# Minibinder substitutions against a Nocardia HEPN domain protein

The target is the SAV-6107-like HEPN domain-containing protein from Nocardia.

Target sequence: MFDLCEGRKGQQMAGRNDGREHAGHDGRAGGLLRQADALLTDSAWEHEPGERFRTAYLAALRGAGAMIALTGADRAPRARSRSAWVLLRRASPEFAMWADYFEAHSQLRADLEAGLDRAITDTRADEFCSRVGAFLYDVDDALVAAAKTRPQPSRDRDMTA

Starting binder sequence: SKVEAVLEKFKELARRSREELREFVEELIKEYGPRSVVRFFINQLEESGLREEYREVLRELVR

Co-folded model of the target and the binder:
């Protein structure tokens, strides 16, 4: 427990999502993706490159959360995973390279969260934001694909041909 | 990081040699599987300004 601020002031005062029912059955993954999009948008307004990176990383965590929720991997009884990226790999092997990419940034994120000054350039922060955008686009594709009525395991058919 | 180095090498080989790029991507596919490799690179190639031909390389290797 970090004793962090409870997040955005206005929303927390209004009976915050932490104490309310979430969106319906299929909406949890979509809700997390919308939060990710909002965080990525917020990151573009951060003038400090370290804060820009940190906010974009949170967006990526929400995107991973959307995939994890889509597949049910977050419902494991002891799902206090040390890494959302391990859960993302488990939830969808097609995101394995993305998971490794983001996991490689875990130490930088942890240092910035602890208030350590780490040198990160505007260029690197912006490149990272761009990569998070590409990741969230892929998450959106996966949610769209899951929402369509499709024959089960169409991937297996594609691979066996 | 490892994946950042992979990105840089992909860009380097893409400018230099289609055959070396194919061999490099084949190794990535052995580690990550074809769909993970395609998913990771397909949208980033447009963001990086790389040529459309590199999508063709990725698609061929998935088949």
């Amino acid at each position: 427990m970090f004793d962090l601020c409870e997040g955005r002031k206005g929303q927390q005062m209004a009976g915050r999502n932490d104490g309310r029912e979430h969106a319906g059955h299929d909406g949890r993954a979509g809700g997390l993706l919308r939060q990710a999009d909002a965080l990525l948008t917020d990151s573009a307004w951060e003038h400090e490159p370290g804060e820009r990176f940190r906010t974009a990383y949170l967006a990526a965590l929400r995107g991973a959360g959307a995939m994890i929720a889509l597949t049910g991997a977050d419902r494991a009884p002891r799902a206090r995973s040390r890494s959302a990226w391990v859960l993302l790999r488990r939830a969808s092997p097609e995101f394995a390279m993305w998971a490794d990419y983001f996991e490689a940034h875990s130490q930088l994120r942890a240092d910035l969260e602890a208030g350590l000054d780490r040198a990160i350039t505007d260029t690197r922060a912006d490149e990272f934001c761009s990569r998070v955008g590409a990741f969230l686009y892929d998450v959106d594709d996966a949610l769209v694909a899951a929402a369509k009525t499709r024959p089960q395991p169409s991937r297996d058919r594609d691979m066996t041909a | 990081s490892k994946v950042e180095a992979v990105l840089e090498k992909f860009k380097e080989l893409a400018r230099r040699s289609r055959e070396e790029l194919r061999e490099f991507v084949e190794e990535l596919i052995k580690e990550y599987g074809p769909r993970s490799v395609v998913r990771f690179f397909i949208n980033q190639l447009e963001e990086s300004g790389l040529r459309e031909e590199y999508r063709e390389v990725l698609r061929e290797l998935v088949r």

All structures and binding outcomes here are computed predictions, not measurements.

## L7Q and K11E

The starting design is the first template, the running best on which each mutant is built. In its helix 1, L7 rests against target R131, and K11 holds a positive charge near that same arginine. With L7Q and K11E, predicted binding is weaker, and the template stays unchanged.

Q7 keeps the contact with target R131 and adds a hydrogen bond, but E11 finds no steady partner. Binder E4 also loses its packing against target Y101, and binder E47 its hydrogen bond to target S130. These losses may outweigh any relief of charge repulsion.

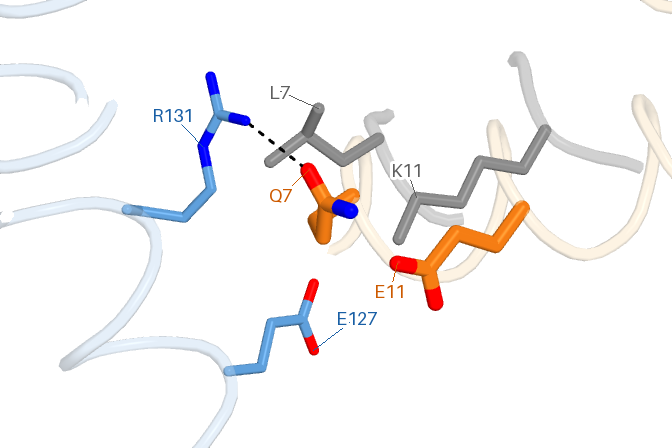
L7Q and K11E near target E127 and R131, with old side chains in gray, new ones in orange and target residues in blue. Only one of the repeated predictions is pictured each time, with dashes for its possible hydrogen bonds; the text goes by what most predictions agree on, which may be fewer bonds.

## L7Q and Y32E

L7Q, beside target R131, is now paired with Y32E in helix 2. Y32 lies against target A96, M97 and D100 and hydrogen-bonds to D100. The mutant is predicted to bind far worse.

No reliable bound structure emerges. A plausible cause is that glutamate removes the ring covering target M97 and brings a negative charge near D100, although L7Q may contribute.

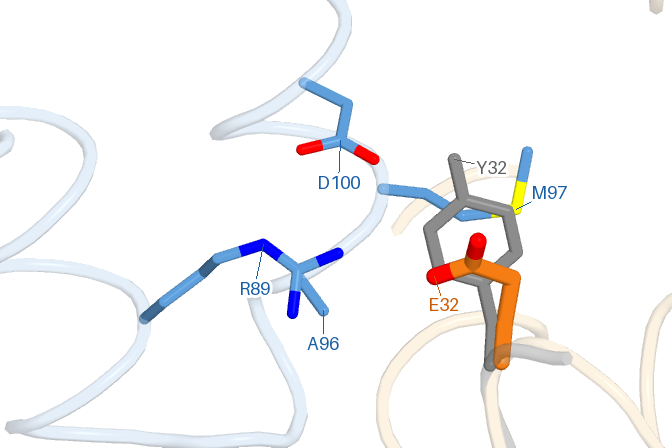
Y32E with target R89, A96, M97 and D100.

## S1V, Y32V and F40M

Binder S1 only grazes target A104, Y32 covers target A96, M97 and D100, and F40 in helix 3 sits against target M97, W98 and Y101. Replacing them with valine, valine and methionine is strongly disfavored by the calculation.

The binder cannot be placed with confidence. All the new side chains are hydrophobic, which suggests that the patch around target M97 needs the size or shape of the aromatic rings as well as their nonpolar character.

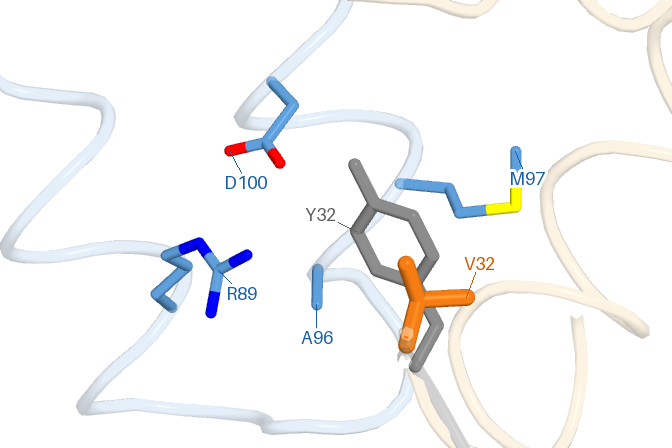
Y32V beside target R89, A96, M97 and D100.

## V3A, R35K and Q44M

V3 in helix 1 contacts target D100 and Y101. In helix 3, R35 leans on target E94, while Q44 touches target W98 and hydrogen-bonds to R131. With V3A, R35K and Q44M, predicted binding is stronger, and this mutant becomes the template.

The binder shifts. A3 stays against target Y101, K35 forms a salt bridge with target E94, and M44 just brushes target R131. Binder K11 trades its unfavorable proximity to target R131 for a salt bridge with E127, and the backbone of binder F40 hydrogen-bonds to R131, although binder N43 loses its bond to target D138. Better charge pairing may explain the gain, but no single substitution can be credited.

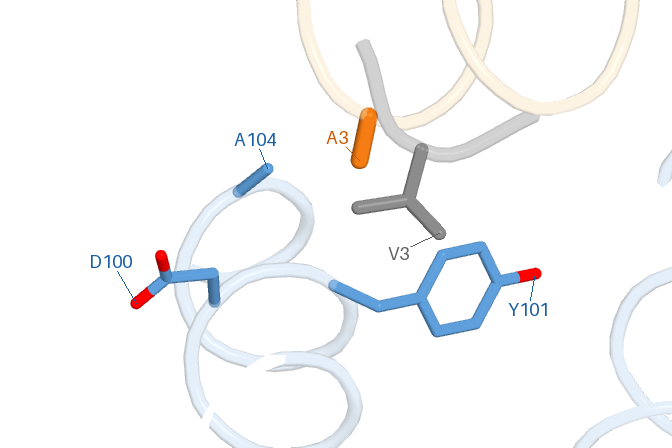
V3A with target D100, Y101 and A104.

## S36M and V37W

In helix 3, S36 touches target E94 and hydrogen-bonds to the backbone of E94 and M97, while its neighbor V37 rests on target M97. The S36M and V37W mutant is expected to be a much weaker binder.

Its position on the target is uncertain. Both side chains grow where the helix runs close to the target backbone, so crowding is a likely cause, perhaps mostly from the tryptophan.

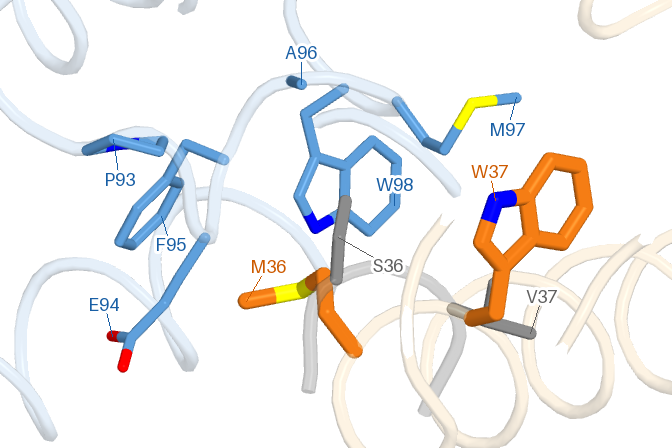
S36M and V37W beside the target stretch from P93 to W98.

## L7V and E46R

In this template, L7 packs against target E127 and R131, and the binder's loop residue E46 has no steady partner. Predicted binding is far weaker with L7V and E46R.

The binder shifts, and R46 reaches target Y137, but V7 makes no lasting contact. Binder K11 again sits near the like charge of target R131, and the backbone bond from binder F40 to R131 disappears, though binder N43 regains target D138. Valine may be too short to support helix 1 as leucine does, and R46 may also encourage the shift.

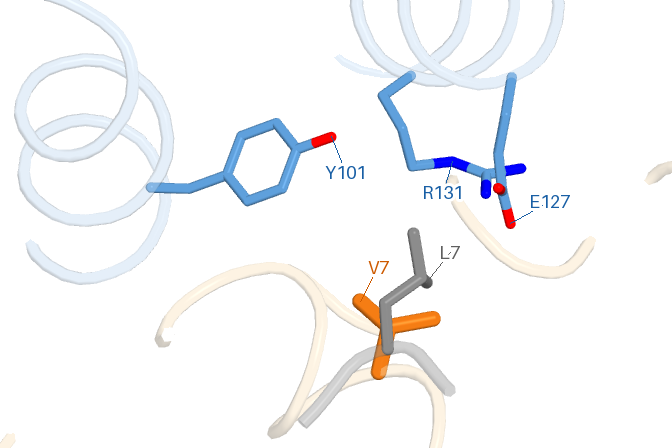
L7V with target Y101, E127 and R131.

## L7K, S36N and F41L

These substitutions replace L7, which lies against target E127 and R131; S36, which bonds to the target backbone at E94 and M97; and F41, which contacts target M97. The calculation strongly disfavors the combination.

It yields no dependable pose. Lysine could be repelled by target R131, asparagine may fit poorly in serine's place, and leucine offers less surface than phenylalanine, but these effects cannot be separated.

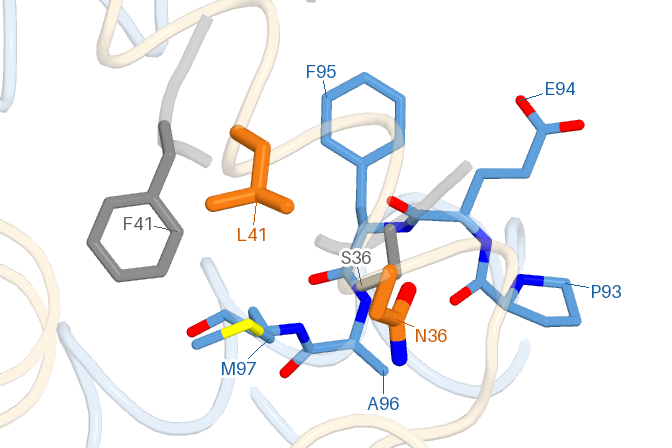
S36N and F41L near target residues P93 to M97.

## S36I and N43A

Both positions lie in helix 3, where S36 hydrogen-bonds to the backbone of target E94 and M97, and N43 has no steady contact. The mutant carrying S36I and N43A is predicted to bind better and becomes the template.

In a shifted pose, I36 packs against target E94, F95 and D138, while A43 touches target R131 and makes a backbone hydrogen bond with it. Binder A3, Y32 and R39 gain contacts with target D100, E94 and A134, respectively. In exchange, binder L7 leaves target R131, K11 loses its salt bridge to target E127, and Y32 its hydrogen bond to target D100. Closer nonpolar packing along helix 3 appears to outweigh the lost polar bonds, though the credit belongs to the pair.

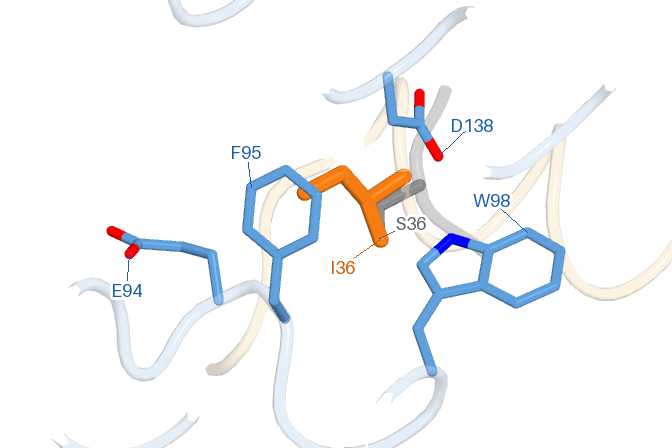
S36I with target E94, F95, W98 and D138.

## E26R and Y54F

Neither E26 in binder helix 2 nor Y54 in helix 4 is in steady contact with the target. E26R with Y54F is favored by the calculation, and both are carried into the template.

The new residues also stay off the interface. Binder Y32 loses its contact with target A96, and binder E46 comes near the like charge of target E127. These contacts do not explain the gain; an effect on the binder's own fold is possible.

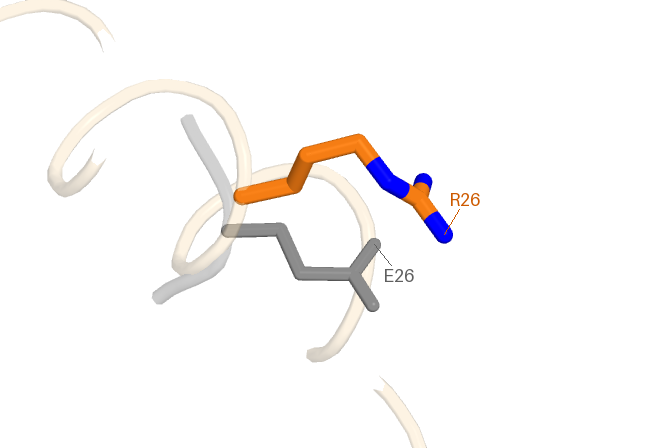
E26R, with no target residue close enough to be drawn.

## A3Q and V37A

Binder A3 fits against target D100 and Y101, while V37 now only skims target M97. With A3Q and V37A, predicted binding is much weaker.

No trustworthy complex is found. Glutamine may be too long or polar for a site that accepts alanine and valine, and trimming V37 may loosen the packing around helix 3.

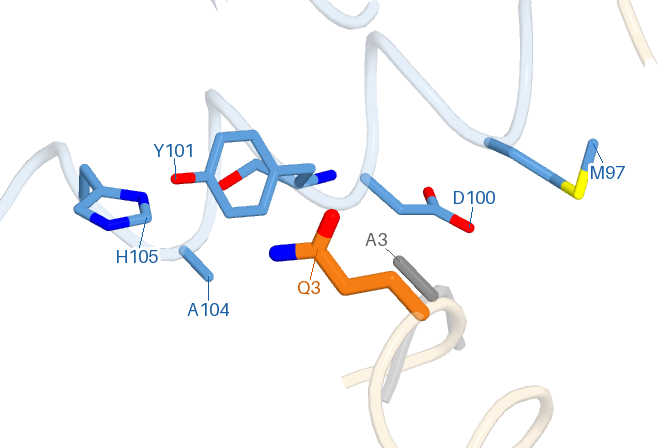
A3Q among target M97, D100, Y101, A104 and H105.

## E31Y, I36K and A43M

Binder E31 lightly touches target E94, I36 lies against target E94, F95 and D138, and A43 has a backbone hydrogen bond with target R131. Changing them to tyrosine, lysine and methionine is expected to give a far weaker binder.

The bound arrangement is unresolved. Despite the acidic residues nearby, lysine may be a poor replacement for isoleucine's compact nonpolar surface, and methionine at 43 could push helix 3 away.

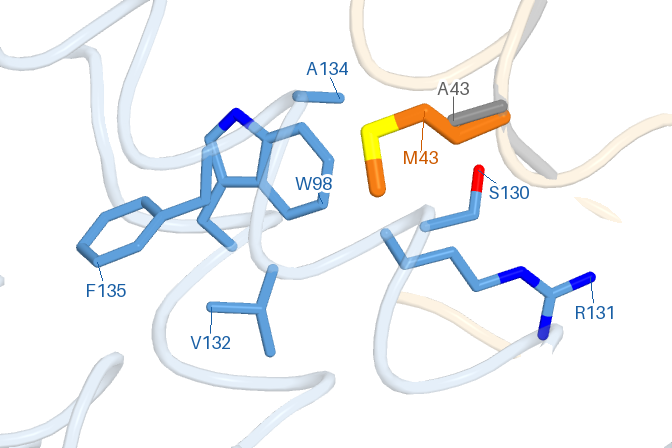
A43M near target W98, S130, R131, A134 and F135.

## E31K and M44F

Binder E31 sits at the edge of the interface by target E94, and M44 has by now settled against target W98, Y101 and R131. The E31K and M44F mutant is predicted to bind much worse.

There is no reliable pose to inspect. A rigid ring may not fit where flexible methionine does, although the charge reversal at 31 could also be responsible.

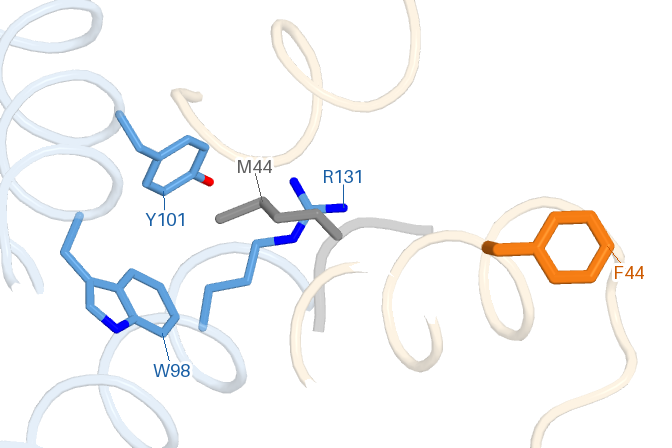
M44F with target W98, Y101 and R131.

## K2E, Y32F and K35A

Binder K2 rests on target D100, Y32 contacts target E94 and M97, and K35 now just reaches target D138 and D141. Together, K2E, Y32F and K35A are heavily disfavored by the calculation.

The binder adopts a different pose, with A35 against target D37 and neither E2 nor F32 in steady contact. Removing two lysines and adding a glutamate probably makes it a poorer match for the acidic site, and the missing tyrosine hydroxyl may also matter.

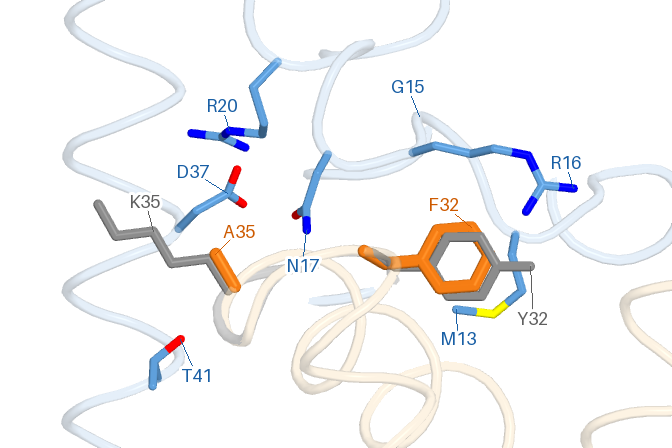
Y32F and K35A with target M13, R16, R20, D37 and T41.

## V6R and F40K

Binder V6 makes only glancing contact with target M97, whereas F40 presses against M97 and W98. Predicted binding is far weaker after V6R and F40K.

The calculation does not settle on a placement. Both substitutions bring charge toward a nonpolar patch, and burying lysine in place of the phenylalanine ring is likely to be costly.

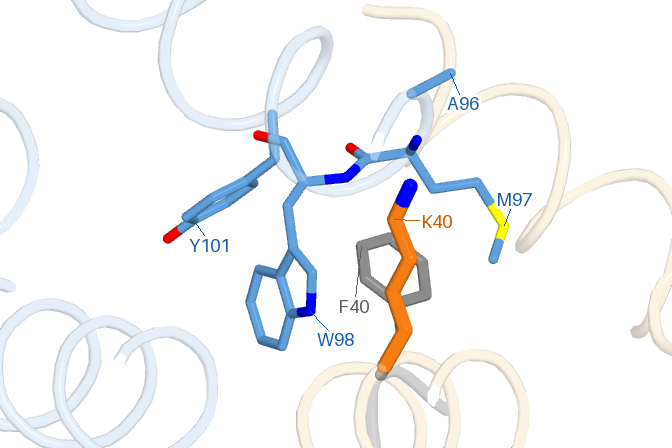
F40K beside target A96, M97, W98 and Y101.

## E31Q, V37L and F40E

Binder E31 and V37 have marginal contacts with target E94 and M97, respectively, and F40 covers target M97 and W98. The mutant with E31Q, V37L and F40E is expected to be a much weaker binder.

Again no convincing complex forms. Mutants with either charge at 40 fare badly, consistent with a need for a nonpolar residue there, though each carries other substitutions.

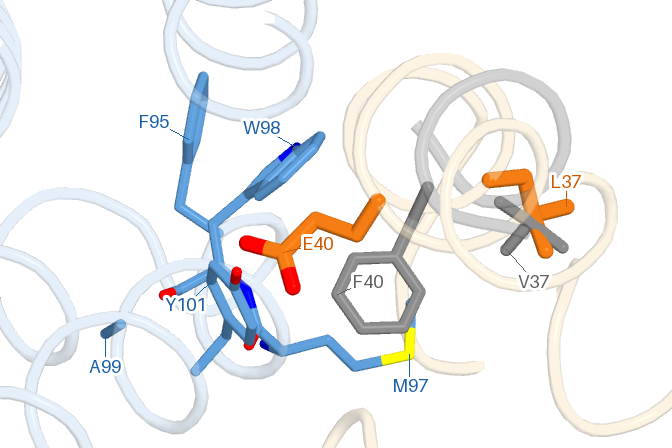
F40E and V37L near target F95, M97, W98 and Y101.

## R39I and E46W

Binder R39 lies along target A134, Y137 and D138 and forms salt bridges with D138 and D141. Binder E46 now pairs with target R124 and R131, despite the nearby target E127. With R39I and E46W, the design is predicted to bind far worse.

Its pose cannot be assigned reliably. Neither replacement can form a salt bridge, and hydrophobic bulk apparently does not compensate on this charged part of the target.

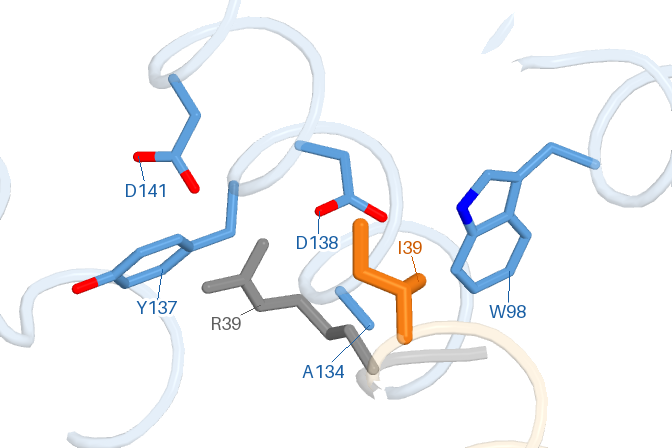
R39I with target W98, A134, Y137, D138 and D141.

## F40L and F41I

Binder F40 sits against target M97 and W98, while F41 only brushes M97. F40L and F41I keep both positions hydrophobic but remove their rings. The pair is strongly disfavored by the calculation.

No well-defined pose results. As with the F40M mutant, this suggests that an aliphatic side chain cannot reproduce phenylalanine's fit, though the β-branched isoleucine at 41 could also disturb the helix.

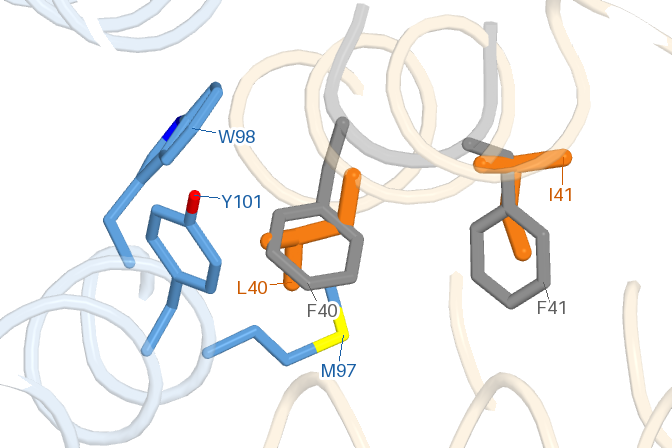
F40L and F41I with target M97, W98 and Y101.

## The best design and what the target wants

The best design carries V3A, E26R, R35K, S36I, N43A, Q44M and Y54F. It is predicted to bind far better than the starting design, and its interface is modelled with confidence.

Final sequence: SKAEAVLEKFKELARRSREELREFVRELIKEYGPKIVVRFFIAMLEESGLREEFREVLRELVR

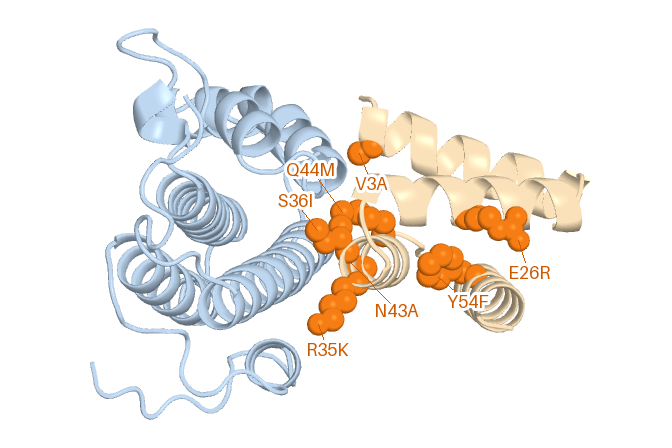
The final complex, with the target in pale blue, the binder in pale orange and side chains that differ from the start as orange spheres.

The predictions favor a nonpolar face on binder helix 3: isoleucine at 36 against target E94, F95 and D138, phenylalanine at 40 on target M97 and W98, and flexible methionine at 44 against target W98, Y101 and R131. Binder Y32 extends this face over target E94 and M97. Alanine appears to suit binder positions 3 and 43, which approach target Y101 and R131, respectively.

Around this center, the predictions favor complementary charges: binder R39 with target D138 and D141, binder E46 with target R124 and R131, and binder K2 beside target D100.

They disfavor mutants that put a charged or aliphatic residue at binder position 40, replace L7, Y32 or V37, enlarge A3, A43 or M44, or remove the salt bridges at 39 and 46. Because every mutant combines substitutions, these preferences for individual positions remain inferences.